# Reading a nanobody's interface with HPr

The starting design is a 123-residue nanobody (VHH) set against the phosphocarrier protein HPr from Micrococcales.

Target sequence: MLERRVTVAIAEGLHARPAAMFAKLAGEQSAKVTIGKVGGEQVATDSILGVMTLGAGFGDVVLLQADDEGAAEALAVLAEYLATED

Starting nanobody: QVQLVESGGGLVQAGGSLRLSCAASESLSSLNAVGWFRQAPGPEREFVATIKLSSGKTYYRNSVKGRFTISRDNAKNTVYLQMNNMKPEDTAVYYCAAERRGPGLGRGNILYWGQGTQVTVSS

Predicted complex (target, then binder):
Amino acid sequence: MLERRVTVAIAEGLHARPAAMFAKLAGEQSAKVTIGKVGGEQVATDSILGVMTLGAGFGDVVLLQADDEGAAEALAVLAEYLATED
Amino acid sequence: QVQLVESGGGLVQAGGSLRLSCAASESLSSLNAVGWFRQAPGPEREFVATIKLSSGKTYYRNSVKGRFTISRDNAKNTVYLQMNNMKPEDTAVYYCAAERRGPGLGRGNILYWGQGTQVTVSS
């Protein structure tokens, strides 16, 4: 299990267009990653509807998780997207 | 290619109820999830409710919890949004969205949108 905590730096949060772009990026990765608010339920990162239901806003801390030993690059790519100011 | 047709929109007084329907062109069993979104004047569609079709688990925007209920009828390939105790702030065009697993290994899911149905809540 790989994990990474990320503070969302996207001004509008993971709503609408940022969520769709995040899910597209996640679908391009070779490993499966989940995302959730700390203490909340994990959802698939490549599900646009799943990401949108998360309700993660600017400044929220989210937890990225992956089981596969090959997922480190996927976690880094997704974490960088979330942590980059738009 | 999933086609979605929303219906049931209209004018309702504050405190009233309305039920939206989203009829899908294919079996709900082939879809990962269906959700409702809404757009008032502005650039972004706002999440309202989602149902994950494999488990039946539902998710709601906090401002509609306890007032709105998403449900499904597999025999009719239809997802519903029951909206109770409606408020002027619920006024928007409501869109149905459906998600299907995309082709190929490791690829993301595909999202399809309906045309929208207007809901207006008068005070």

Residues are numbered sequentially along each chain, without an antibody numbering scheme. All structures and binding effects here are computed predictions, and none has been measured.

The nanobody sits against a helical stretch of HPr and the loop before it. Binder A33, F37 and L111 surround target L49, with F37 also reaching M52 and L111 reaching I48. Binder F47, T50 and Y59 meet target T53. Binder K57 forms a salt bridge with target E41, and binder E99 hydrogen-bonds to target S47 and the I48 backbone.

Mutations are always in the binder. Each variant is built from and compared with the template, the best design so far.

## 1. E99T

Q: E99, in CDR3, rests against target S47 and L49 and hydrogen-bonds to S47 and the I48 backbone. Does E99T render the binder less effective?

A: Yes, predicted binding is weaker, and the variant cannot be placed with confidence. Threonine is short and uncharged, so it probably cannot replace glutamate's hydrogen bonds. The template keeps E99.

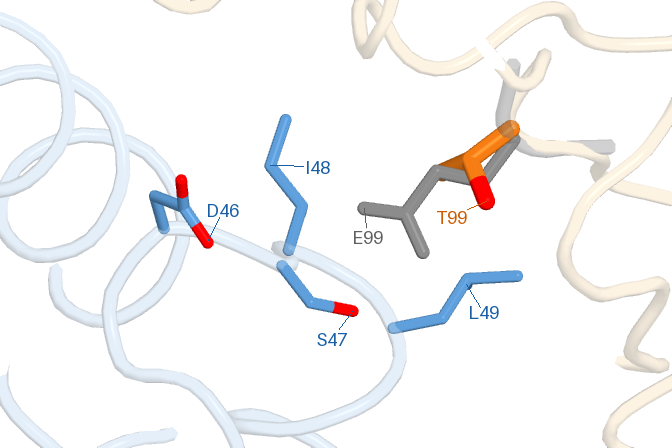
E99T laid onto the earlier design's pose, with the old side chain gray, the new one orange and target D46, S47, I48 and L49 blue. Dashes in these pictures mark polar contacts in a single prediction; the text counts only contacts that most of the models share.

## 2. N32V and A97P

Q: N32, in CDR1, grazes target S47, and A97, at the base of CDR3, grazes target L49. Do N32V and A97P together do anything to binding?

A: Yes, they are predicted to strengthen it. V32 still only brushes S47, while P97 settles against L49. Added nonpolar contact could help, but neither mutation can be credited separately. Both enter the template.

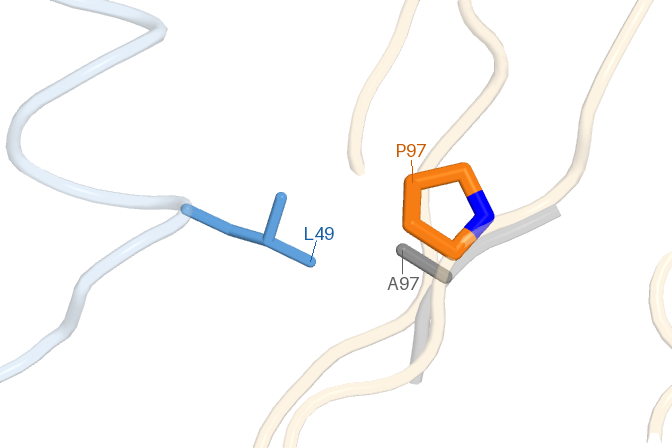
A97P beside target L49.

## 3. T50L and L53I

Q: Both positions lie in CDR2. T50 now makes only slight contact with target L49 and T53, and binder L53 has no consistent contact. Is T50L with L53I a gain-of-affinity change?

A: Yes, predicted affinity improves. L50 lies against target L49 and T53, while I53 stays out of steady contact. Leucine's longer, nonpolar side chain plausibly fills space that threonine leaves open.

The gain comes despite lost contacts: binder A33 with target L49, binder Y59 with target T53, and binder N109's hydrogen bond to the target D46 backbone. Both mutations are carried forward.

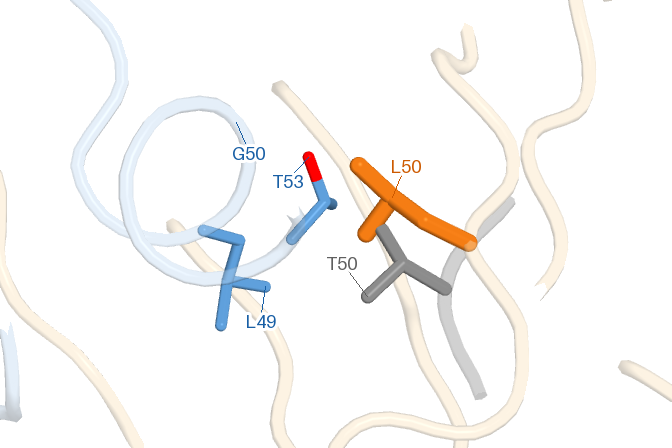
T50L with target L49, G50 and T53.

## 4. L50F

Q: Binder L50 sits against target L49 and T53. Should L50F be considered a gain-of-binding variant?

A: No, it loses binding in the model. F50 keeps both contacts and adds target G50, but touching more residues need not mean fitting better. The rigid ring may be too bulky so close to the helix. L50 stays.

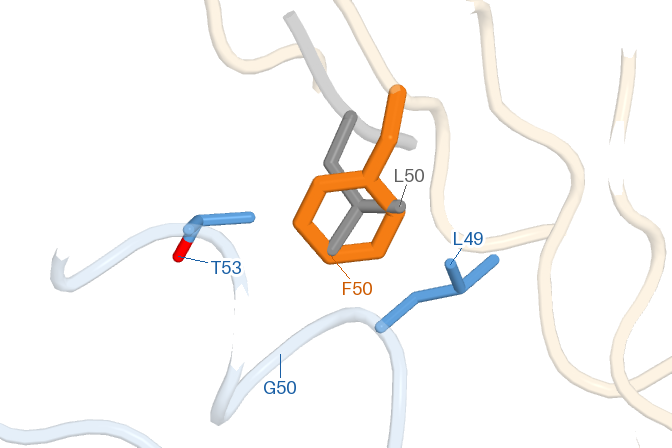
L50F with target L49, G50 and T53.

## 5. L50T and L111I

Q: Binder L50 contacts target L49 and T53, and L111, in CDR3, contacts target I48 and L49. Does L50T with L111I disrupt the association?

A: Yes, the predicted association is weaker. T50 only skims its partners, while I111 keeps both of its own and binder A33 regains target L49. Thinner packing at position 50 is a likely cause, although isoleucine's different branching may contribute. The template is unchanged.

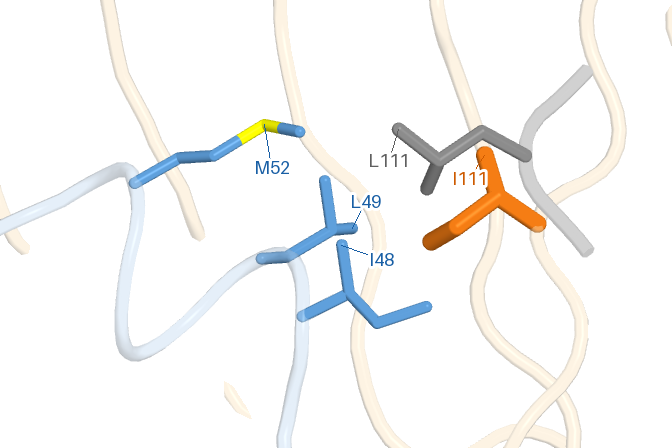
L111I with target I48, L49 and M52.

## 6. L111F

Q: Binder L111 nestles against target I48 and L49. Is L111F affinity-enhancing, affinity-reducing or affinity-neutral?

A: Strongly affinity-reducing, by prediction, and no reliable binding arrangement emerges. Phenylalanine is hydrophobic too, so the trouble is probably size or shape: its ring may crowd the two target side chains. L111 is retained.

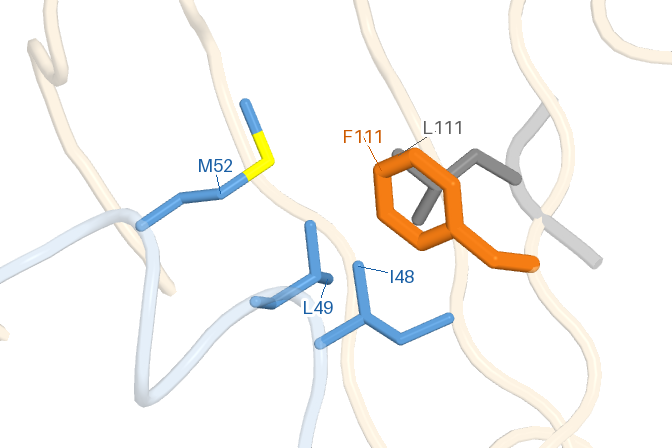
L111F with target I48, L49 and M52.

## 7. V32L and G35S

Q: In CDR1, V32 brushes target S47 and G35 brushes target L49. Do V32L and G35S render the binder less effective?

A: Yes, far less effective in the prediction, with its placement left uncertain. Both mutations add bulk, and serine may intrude on room that target L49 needs. Either could be responsible, and neither is kept.

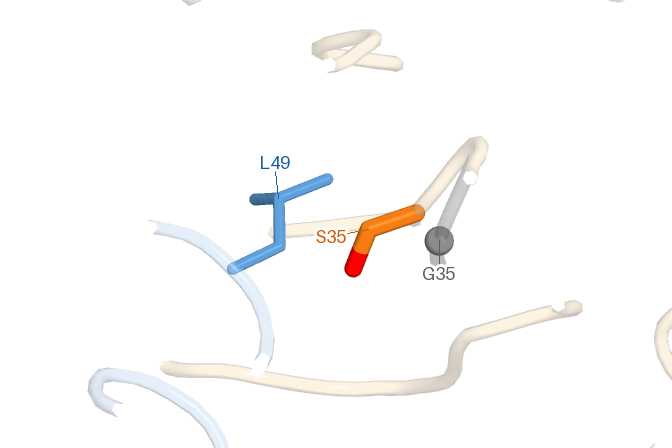
G35S beside target L49.

## 8. A33F

Q: A33, in CDR1, makes only a glancing contact with target L49. Does A33F do anything to binding?

A: Yes, it weakens predicted binding. F33 presses against target S47 and L49, so the new contacts alone do not explain the loss. The ring might crowd the region where binder E99 hydrogen-bonds. A33 remains.

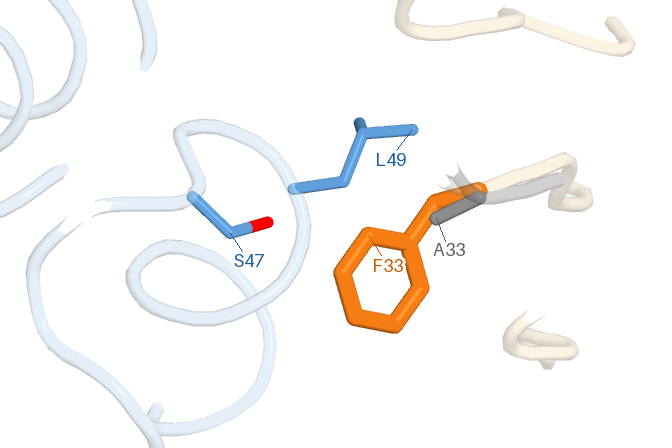
A33F with target S47 and L49.

## 9. K52F

Q: K52, in CDR2, lightly touches target A44 and S47. Is K52F a gain-of-affinity substitution?

A: Yes, predicted affinity improves greatly. F52 lies against target V43 and S47, and binder Y59 gains a hydrogen bond to the target Q42 backbone. A broad nonpolar ring probably covers this part of the loop better than a flexible, charged lysine, and may help seat Y59. F52 joins the template.

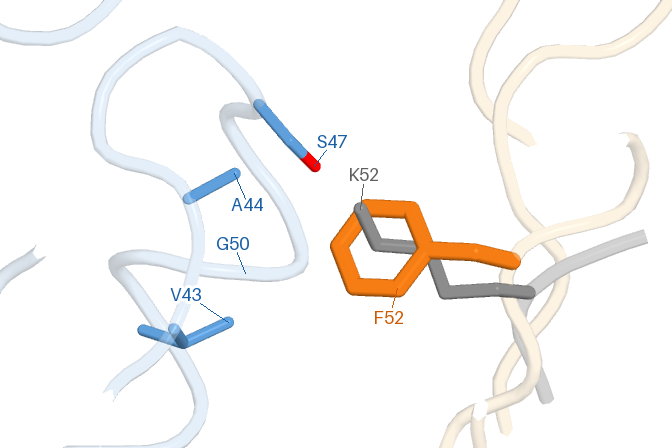
K52F with target V43, A44, S47 and G50.

## 10. Y59K and A98L

Q: Y59, in CDR2, lies along target E41, Q42 and V43 and hydrogen-bonds to the Q42 backbone. A98, in CDR3, grazes target L49. Should Y59K with A98L be considered a gain-of-binding variant?

A: No, modelled binding falls. K59 forms a salt bridge with target E41 and touches V43 and T53, while L98 has no lasting contact. Binder A33 regains target L49, and binder E44 meets and hydrogen-bonds to target H15.

However, the Q42 hydrogen bond is gone, and binder F52 loses target V43 and S47. The new contacts apparently do not repay that loosened grip on the loop, though either mutation could be the cause. The template stands.

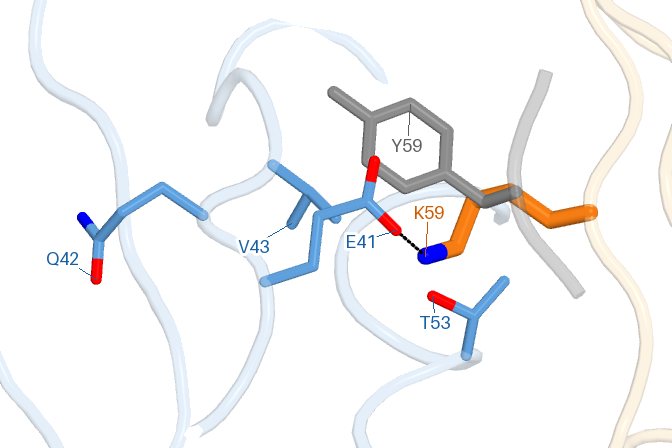
Y59K with target E41, Q42, V43 and T53.

## 11. L50M and E99Q

Q: Binder L50 contacts target L49 and T53. Binder E99 lies along target S47, I48 and L49, hydrogen-bonding to S47 and to the backbone of the other two. Does L50M with E99Q disrupt the association?

A: Yes, severely in the model, which finds no dependable pose. Backbone NH groups at the start of a helix suit a negative charge, which glutamine lacks. That would fit the E99T result, but the more flexible methionine may share the blame. Both mutations are dropped.

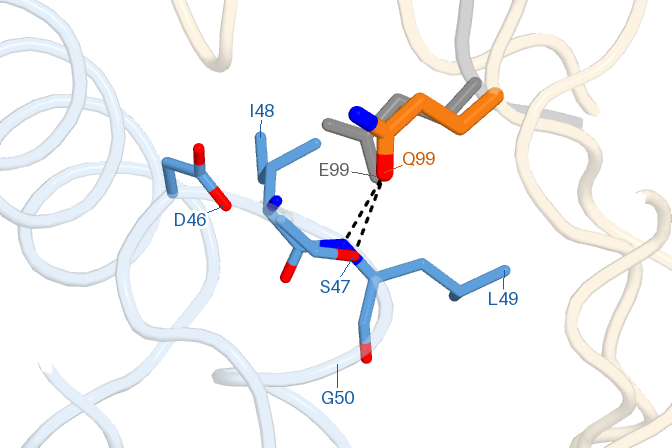
E99Q with target D46, S47, I48, L49 and G50.

## 12. F52H

Q: Binder F52 covers target V43 and S47. Is F52H affinity-enhancing, affinity-reducing or affinity-neutral?

A: It is predicted to be strongly affinity-reducing. H52 holds no steady contact, and binder Y59 loses its hydrogen bond to target Q42. Histidine is aromatic but smaller and more polar, which probably suits the valine surface poorly. F52 stays.

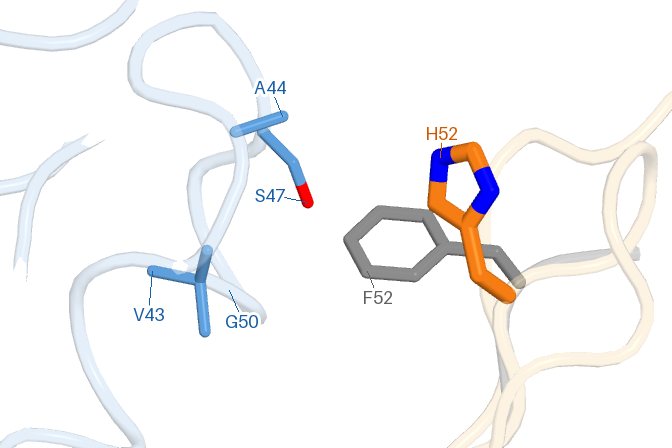
F52H with target V43, A44, S47 and G50.

## 13. G35P

Q: Binder G35 just reaches target L49. Does G35P render the binder less effective?

A: Yes, predicted binding is far weaker, and the complex cannot be modelled confidently. Proline adds bulk and removes a backbone NH, so it could crowd target L49 or distort the nanobody's strand. As with the serine-containing variant, the result suggests a need for glycine, which the template keeps.

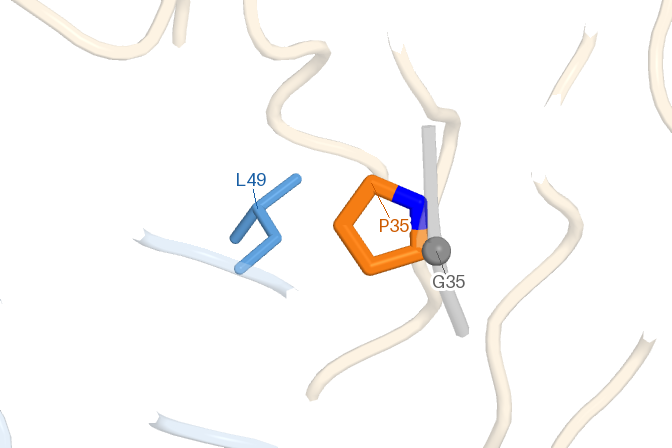
G35P beside target L49.

## 14. N109Y

Q: N109, in CDR3, skims target D46 and I48. Does N109Y do anything to binding?

A: Yes, it sharply weakens computed binding. Y109 leans on both residues and hydrogen-bonds to the D46 backbone, but binder L111 loses target I48. The ring may displace a better-fitting contact, although this hardly explains the size of the loss. N109 is kept.

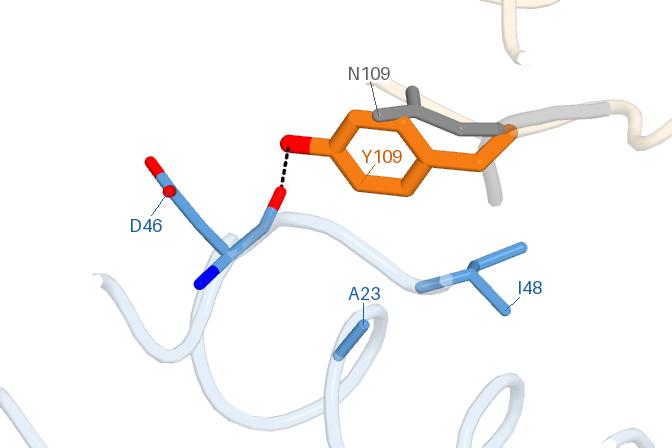
N109Y with target A23, D46 and I48.

## 15. F52L and L111V

Q: Binder F52 contacts target V43 and S47, and binder L111 contacts target I48 and L49. Is F52L with L111V a gain-of-affinity change?

A: No, predicted affinity drops steeply. V111 keeps both partners, but L52 makes no consistent contact, and binder Y59 again loses its bond to target Q42. The resemblance to F52H suggests that position 52 needs a broad ring as well as nonpolar character. The shorter V111 may also cost something. Neither is adopted.

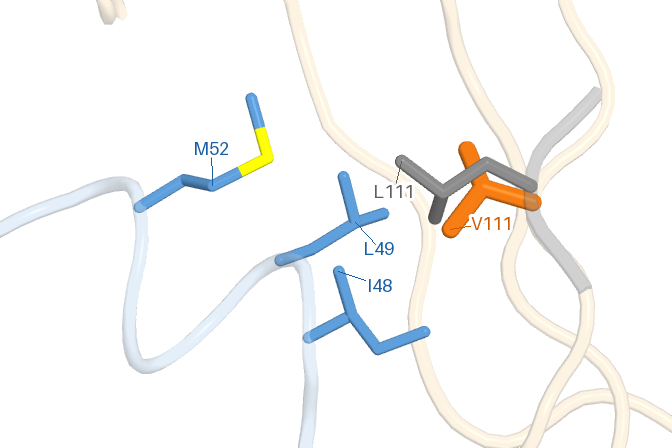
L111V with target I48, L49 and M52.

## 16. P97A

Q: Binder P97 rests against target L49. Should P97A be considered a gain-of-binding variant?

A: No, predicted binding is about the same. A97 also contacts L49, so the proline ring appears dispensable in this template, whatever it contributed alongside N32V. The template keeps P97.

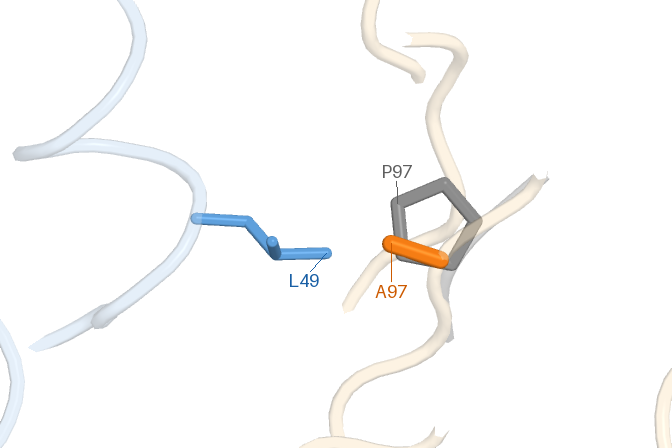
P97A beside target L49.

## What HPr wants from a binder

The best design is variant 9, carrying N32V, T50L, K52F, L53I and A97P. Its interface is modelled with confidence, and it is predicted to bind far better than the starting nanobody.

Final nanobody: QVQLVESGGGLVQAGGSLRLSCAASESLSSLVAVGWFRQAPGPEREFVALIFISSGKTYYRNSVKGRFTISRDNAKNTVYLQMNNMKPEDTAVYYCPAERRGPGLGRGNILYWGQGTQVTVSS

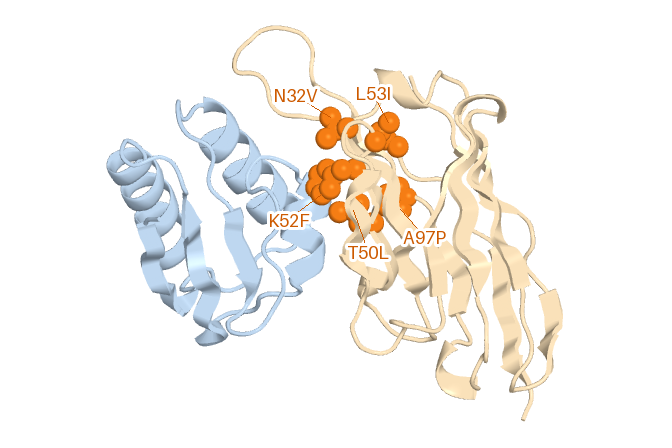
The final complex, with the target pale blue, the binder pale orange and side chains that differ from the start as orange spheres.

The predictions favor a close nonpolar fit around target I48, L49, M52 and T53. Leucine suits binder positions 50 and 111, and either proline or alanine serves at 97. Framework F37 and F47 complete this surface, while the binder G106 backbone hydrogen-bonds to target K24, though none of these three is varied.

At the start of the helix, the predictions favor glutamate at binder position 99, bonding to target S47 and the I48 and L49 backbone. Along the loop, they favor phenylalanine at 52 over target V43 and S47, with tyrosine at 59 bonding to the target Q42 backbone.

They disfavor phenylalanine at binder positions 33, 50 and 111, tyrosine at 109, replacing G35 or E99, and smaller or more polar residues at 52. An added contact is no guarantee of better predicted binding, especially when it costs one already in place.